# Binder design against a bacterial IS4 family transposase

The target is a bacterial IS4 family transposase: MSSPPPTSHSALARFLLTVALIGSRQLQRQCQRIQRDIDALSDEALLAWVQRSPTWSLRRWLTVAELIKRGHRWRDIHPRQ

The starting antibody Fv, numbered sequentially along each chain: VH: QVQLQESGPGLVKPSETLSLTCTVSGFVDIDLEIHWVRQAPGKGLEWLGVIDYGGSPNYNTPFTSRLTISVDTSKNQFSLKLSSVTAADTAVYYCAREVHLALEHWGQGTLVTVSS VL: EIVLTQSPDFQSVTPKEKVTITCRASQSVLTIVHWYQQKPDQSPKLLIKHASELMSGIPSRFSGSGSGTDFTLTINSLEAEDAATYYCQQTFTYPDTFGQGTKLEIK

Folding the sequences together gives this model.
Amino acid sequence: MSSPPPTSHSALARFLLTVALIGSRQLQRQCQRIQRDIDALSDEALLAWVQRSPTWSLRRWLTVAELIKRGHRWRDIHPRQ
Amino acid sequence: QVQLQESGPGLVKPSETLSLTCTVSGFVDIDLEIHWVRQAPGKGLEWLGVIDYGGSPNYNTPFTSRLTISVDTSKNQFSLKLSSVTAADTAVYYCAREVHLALEHWGQGTLVTVSS
Amino acid sequence: EIVLTQSPDFQSVTPKEKVTITCRASQSVLTIVHWYQQKPDQSPKLLIKHASELMSGIPSRFSGSGSGTDFTLTINSLEAEDAATYYCQQTFTYPDTFGQGTKLEIK
Repeated sequence: MSSPPPTSHSALARFLLTVALIGSRQLQRQCQRIQRDIDALSDEALLAWVQRSPTWSLRRWLTVAELIKRGHRWRDIHPRQ
Repeated sequence: QVQLQESGPGLVKPSETLSLTCTVSGFVDIDLEIHWVRQAPGKGLEWLGVIDYGGSPNYNTPFTSRLTISVDTSKNQFSLKLSSVTAADTAVYYCAREVHLALEHWGQGTLVTVSS
Repeated sequence: EIVLTQSPDFQSVTPKEKVTITCRASQSVLTIVHWYQQKPDQSPKLLIKHASELMSGIPSRFSGSGSGTDFTLTINSLEAEDAATYYCQQTFTYPDTFGQGTKLEIK
């Protein structure tokens, strides 16, 4: 029996607290690094990566944005839904 | 640049709880995901589970009743607790960091022996 | 759960020969398969990610291919230092799973 993921409010709160603790320069570096990683991945890998990413994570939202830029539809990016 | 180090007692008595810590050094990454993998002596790799920096774990099916993976973000420490251990739980335990869905960085591993 | 079956379990190989290790998944994992090398008393080391992407610092004699259910790791000219156990892994869906391993020895 696996644990369900945290509720969206708990995950959002942890995300916001993490961002508040990281200076804007550090956040910019993390966004740039994640985007570089995203640019190198195939559409298949990005779709799998979204499925495994927490709802309130920088990685997930940057990956979703890239998939939309590549022509995928919002409904097609979340296969569990 | 990112370094992982497992620590914990090397000997655990049967029926007790195995408790390990993975300390991550380097920079803080808000999308950090740490996996736990073990390897019994002479055997293959066995995936135990994963946790993200937000504290949301996923466990391998046989371990869902005995395994707890957690994170202390203030110390960049990831913990594994495995309850009710037996000799079958004797293994080298690794923590590893996921990058691009793959386990790119691994700790050195720590041997835990379950013995009376 | 997706089972990964490697072949062979063990192989003793002469240096300079080509070695091919296969990994078959019980259902499609697209290209989300990774290969690790583990030498005795060492942690696993990622060689190839996403079926075919060679990691930085890994010799070019290593290559990977495959998609869907059938994947291969190829060592084109085996060196003595390549004696190790090799594992495939899928991370397409939880739980992540490893193959049983392929041990390579040098004659």

All structures, and all verdicts on whether a change helps binding, are computed rather than measured.

1. Problem: Does heavy-chain D31K/L101N loosen the binder's hold on the target? Solution: Yes, the predicted hold is reduced. In the parent, heavy-chain D31 rests against target I34 and R59, and heavy-chain L101 against target W49 and R52. The mutant cannot be placed reliably. Lysine near arginine and a polar amide beside tryptophan are both plausible liabilities.

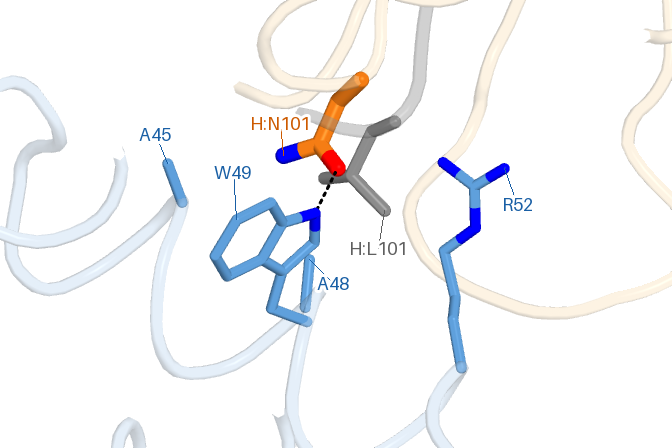
Heavy-chain L101N, old side chain gray and new orange, with target A45, A48, W49 and R52 in blue. The close-ups each come from a single predicted structure, whose polar contacts are dashed; some don't hold up in repeat predictions, and the text doesn't count them.

2. Problem: With heavy-chain L101F, would the binder hold on more firmly? Solution: Yes, more firmly, by prediction. This CDR-H3 position keeps target W49 and R52 and now reaches R59, while some light-chain contacts fall away. An aromatic ring probably suits the flat faces of tryptophan and arginine better than leucine does. This mutant becomes the parent.

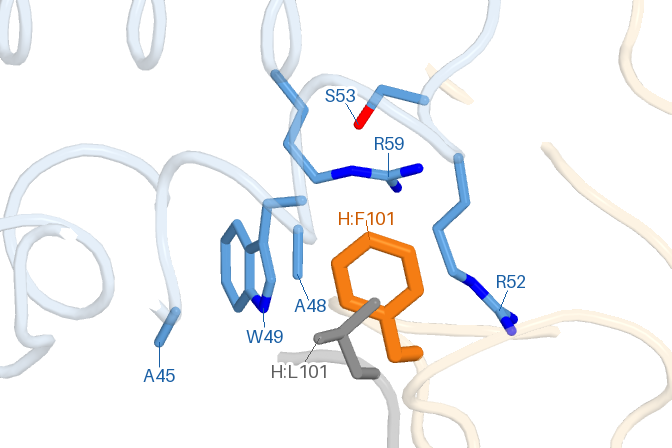
Heavy-chain L101F with target W49, R52 and R59.

3. Problem: Weaker or stronger: the binder with heavy-chain H100R? Solution: Weaker, as modelled. Histidine lies against target I34, D37 and W49 and hydrogen-bonds to D37. Arginine makes a salt bridge to D37 but gives up I34, and heavy-chain I30 loses target V19 and I22. In this parent, the charge pair apparently fails to repay the lost packing.

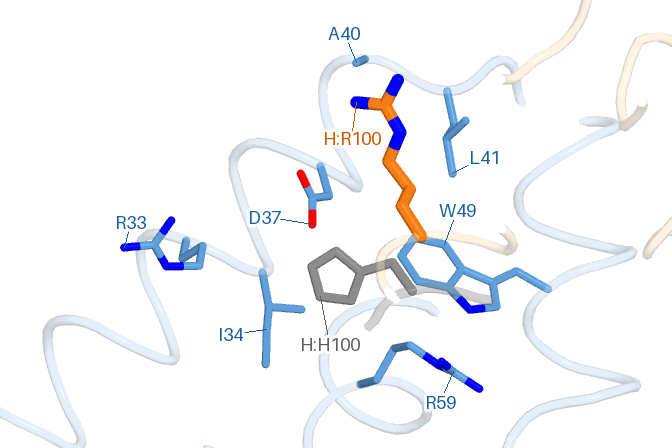
Heavy-chain H100R with target I34, D37 and W49.

4. Problem: Heavy-chain E33L/G54Q: keep or toss? Solution: Either; predicted binding is about the same, and the parent stays. Heavy-chain L33 forfeits the salt bridge to target R59. Heavy-chain Q54, in CDR-H2, retains a backbone hydrogen bond to target R14 and adds contact with target A11. Loss and gain may cancel, or both may matter little.

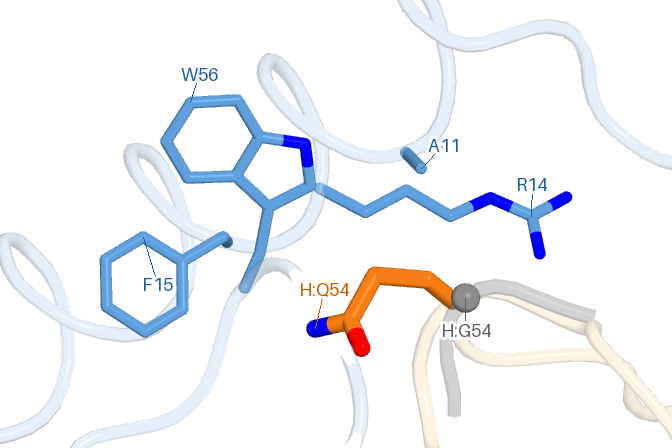
Heavy-chain G54Q with target A11, R14, F15 and W56.

5. Problem: Does heavy-chain V28L/D31N reduce the hold? Solution: Yes, the predicted hold falls sharply. In the parent's CDR-H1, V28 makes a backbone hydrogen bond to target Q30, and D31 bonds to the backbone of target L58 and R59. Neutral asparagine may serve those bonds less well, but the mutant has no dependable structure, and neither change can be blamed alone.

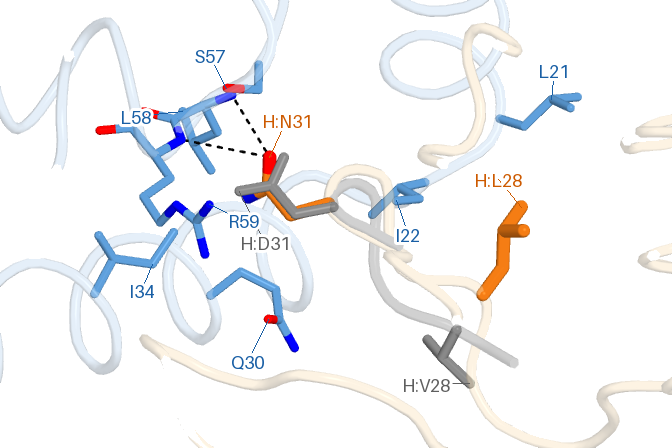
Heavy-chain V28L/D31N with target I22, Q30, L58 and R59.

6. Problem: Would heavy-chain H35V give a firmer grip? Solution: No, the computed grip is about as firm as before. Histidine only grazes target R52, and valine makes no lasting contact, so the position seems peripheral. Heavy-chain D29 also loses its bonds to target Q30 and R33 at no evident cost. The parent stays.

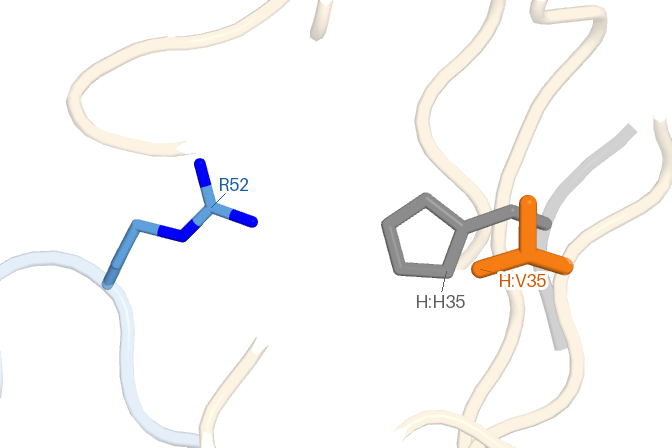
Heavy-chain H35V with target R52.

7. Problem: Weaker or stronger with heavy-chain V28L/D29Y? Solution: Stronger, by prediction. Heavy-chain L28 keeps the backbone bond to target Q30 and settles against target T18, L21 and I22. Heavy-chain Y29 makes only glancing contact and surrenders the salt bridge to target R33, which heavy-chain E104 takes up. Leucine's longer reach onto a nonpolar helix face may explain the gain, though neither change is tested alone. Both carry forward.

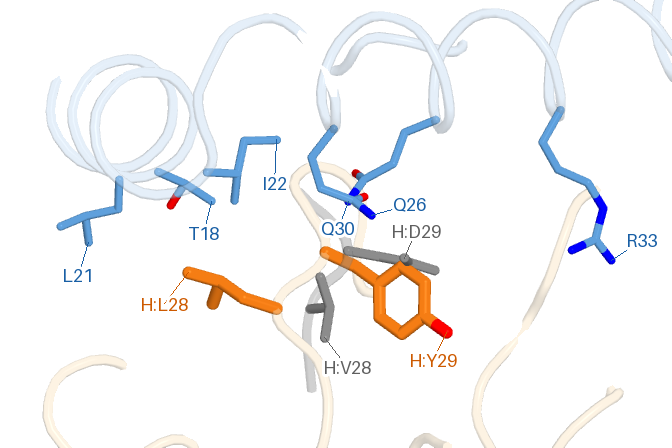
Heavy-chain V28L/D29Y with target T18, L21, I22, Q30 and R33.

8. Problem: Heavy-chain H100R/F101L: keep or toss? Solution: Toss; predicted binding worsens greatly. In the parent, these CDR-H3 neighbours together cover target R33, I34, D37, W49 and R52. No trustworthy arrangement emerges for the mutant. Removing both rings at once may leave target W49 poorly covered.

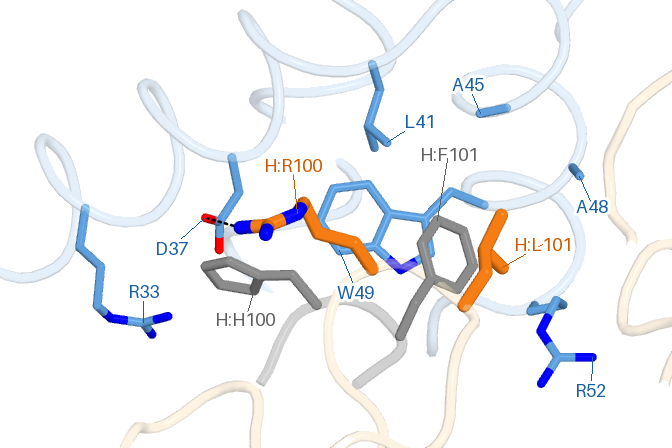
Heavy-chain H100R/F101L with target D37, W49 and R52.

9. Problem: Does heavy-chain H100R alone weaken the present parent's hold? Solution: Yes, the modelled hold is reduced. Arginine again pairs with target D37 but leaves target R33 and I34, while CDR-H1 loses contacts with target T18, F15 and S57. The setback is milder than in mutant 8, which supports the value of heavy-chain F101.

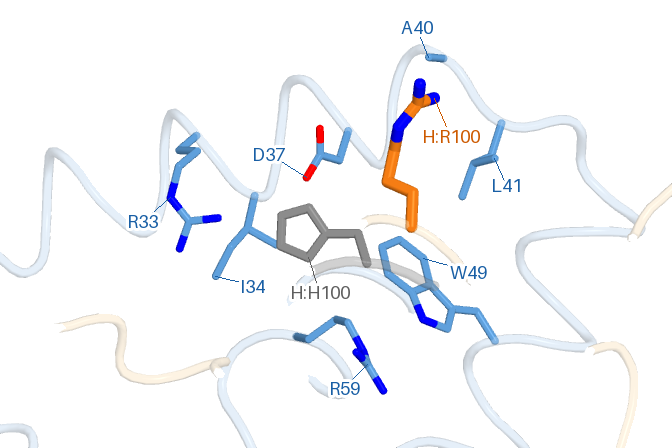
Heavy-chain H100R with target R33, I34, D37 and W49.

10. Problem: With heavy-chain I30M and light-chain Y94P, would the binder hold more firmly? Solution: No, far less firmly, by prediction. Heavy-chain I30 nestles among target F15, T18, V19, I22 and L58, and light-chain Y94 leans on target R52. The mutant's placement is uncertain. Methionine may fit the hydrophobic pocket badly, proline may distort CDR-L3, or both.

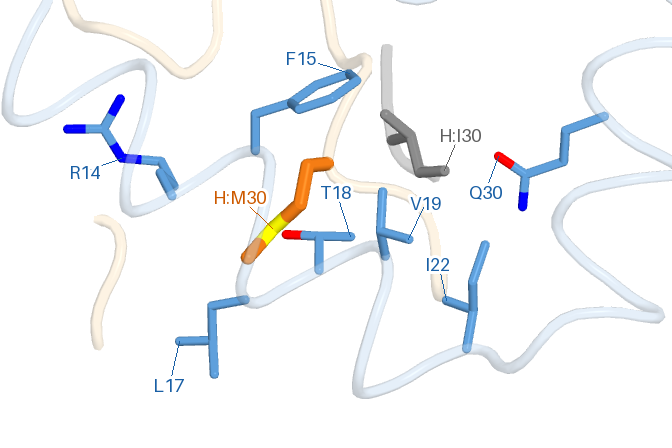
Heavy-chain I30M, laid onto the parent's pose, with target F15, T18, V19 and I22.

11. Problem: Weaker or stronger: the binder with heavy-chain Y53M/F101L? Solution: Weaker, as computed. Heavy-chain M53 keeps the backbone bond to target R14 but loses tyrosine's packing there. Heavy-chain L101 still meets target W49 and R52, while its neighbour H100 loses target R33 and I34. A cost from leucine would agree with mutant 2, though methionine may contribute too.

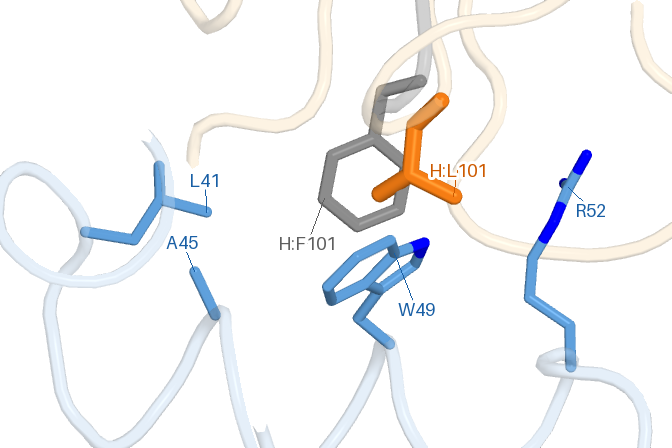
Heavy-chain F101L with target L41, A45, W49 and R52.

12. Problem: Heavy-chain D52S/H100R: keep or toss? Solution: Keep; predicted binding improves, giving a new parent. Heavy-chain S52, in CDR-H2, stays against target P54 and adds a backbone hydrogen bond to target R14, while heavy-chain R100 trades target R33 and I34 for the D37 salt bridge. The binder shifts: heavy-chain I30 gains target L27 and Q30, and heavy-chain D31 leaves target S57 and L58 to pair with R33. Only D52S separates this from mutant 9, so serine makes the difference, perhaps by permitting a position that suits arginine.

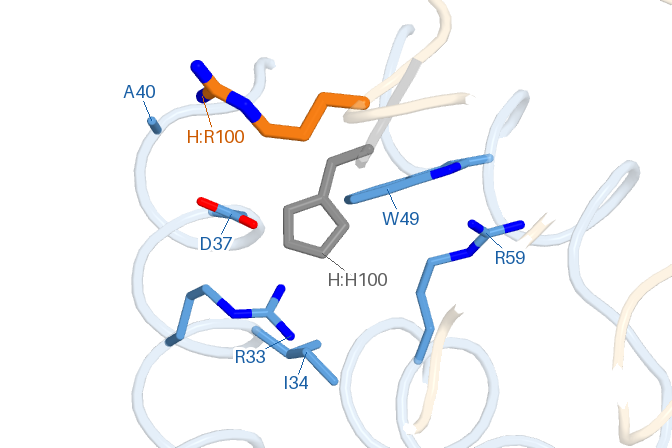
Heavy-chain H100R with target R33, D37 and W49.

13. Problem: Does light-chain Y94L reduce the hold? Solution: No, the predicted hold is essentially unaffected. Leucine lies against target R52 as tyrosine does, suggesting that this contact needs neither ring nor hydroxyl. The parent keeps its tyrosine.

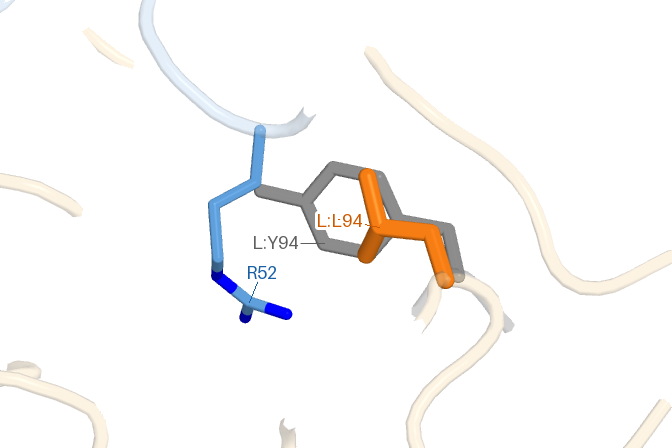
Light-chain Y94L with target R52.

14. Problem: Would heavy-chain R100F with light-chain T91D tighten the grip? Solution: No, the modelled grip is far weaker. Phenylalanine adds packing with target I38 and L41 but sacrifices the salt bridge to target D37. The binder shifts, and heavy-chain D31 loses target R33 and I34. Light-chain D91 preserves the backbone bond to target R52. The lost charge pairs may be responsible, though the new aspartate could carry its own cost.

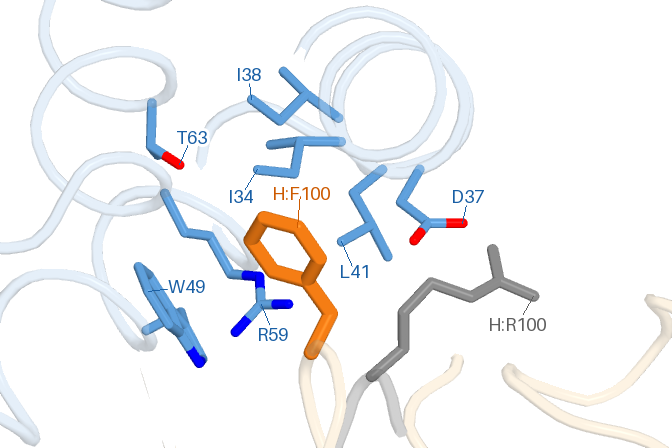
Heavy-chain R100F with target D37, I38, L41 and W49.

15. Problem: Weaker or stronger with heavy-chain F27Q/G55I? Solution: Much weaker, by prediction. Heavy-chain F27 rests on target Q26 and Q30, whereas glutamine finds no stable partner. Heavy-chain I55 touches target P54 but loses glycine's backbone bond to target R14. CDR-H1 also loses target L21, V19 and L27, so either change may unseat that loop.

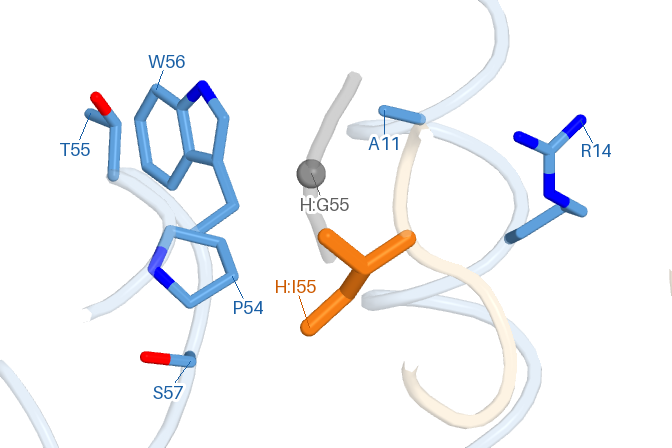
Heavy-chain G55I with target R14, P54 and W56.

The best design is mutant 12, which carries heavy-chain V28L/D29Y/D52S/H100R/L101F and is predicted to bind far better than the start: VH: QVQLQESGPGLVKPSETLSLTCTVSGFLYIDLEIHWVRQAPGKGLEWLGVISYGGSPNYNTPFTSRLTISVDTSKNQFSLKLSSVTAADTAVYYCAREVRFALEHWGQGTLVTVSS VL: EIVLTQSPDFQSVTPKEKVTITCRASQSVLTIVHWYQQKPDQSPKLLIKHASELMSGIPSRFSGSGSGTDFTLTINSLEAEDAATYYCQQTFTYPDTFGQGTKLEIK

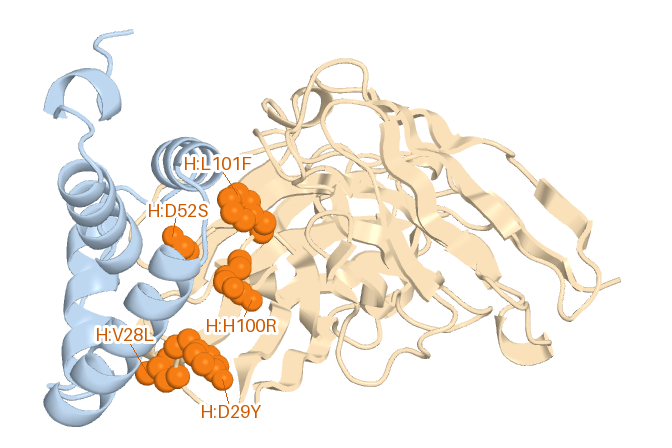
The final complex, target pale blue and binder pale orange, with side chains that differ from the start as orange spheres.

What, then, does this target want? The predictions favor hydrophobic side chains in CDR-H1: heavy-chain F27 against target Q26 and Q30, L28 against target L21 and I22, and I30 in the pocket around target F15, V19 and L58. In CDR-H2, they favor small residues, heavy-chain S52 and G55, with backbone bonds to target R14.

In CDR-H3, they favor aromatic F101 against target W49 and R52, and a polar partner for target D37 at heavy-chain position 100: arginine when S52 accompanies it, otherwise histidine. Acidic residues meet the target's arginines, with heavy-chain D31 at R33, heavy-chain E33 at R59, and heavy-chain E98 and light-chain D96 at R52, although the E33 pair appears dispensable.

Heavy-chain position 35 tolerates valine, and light-chain position 94 leucine. The predictions disfavor giving up the ring at heavy-chain position 101. On the weaker evidence of paired changes, they also caution against replacing heavy-chain F27, I30, D31, Y53 or G55, putting phenylalanine opposite target D37, or introducing light-chain D91 or P94.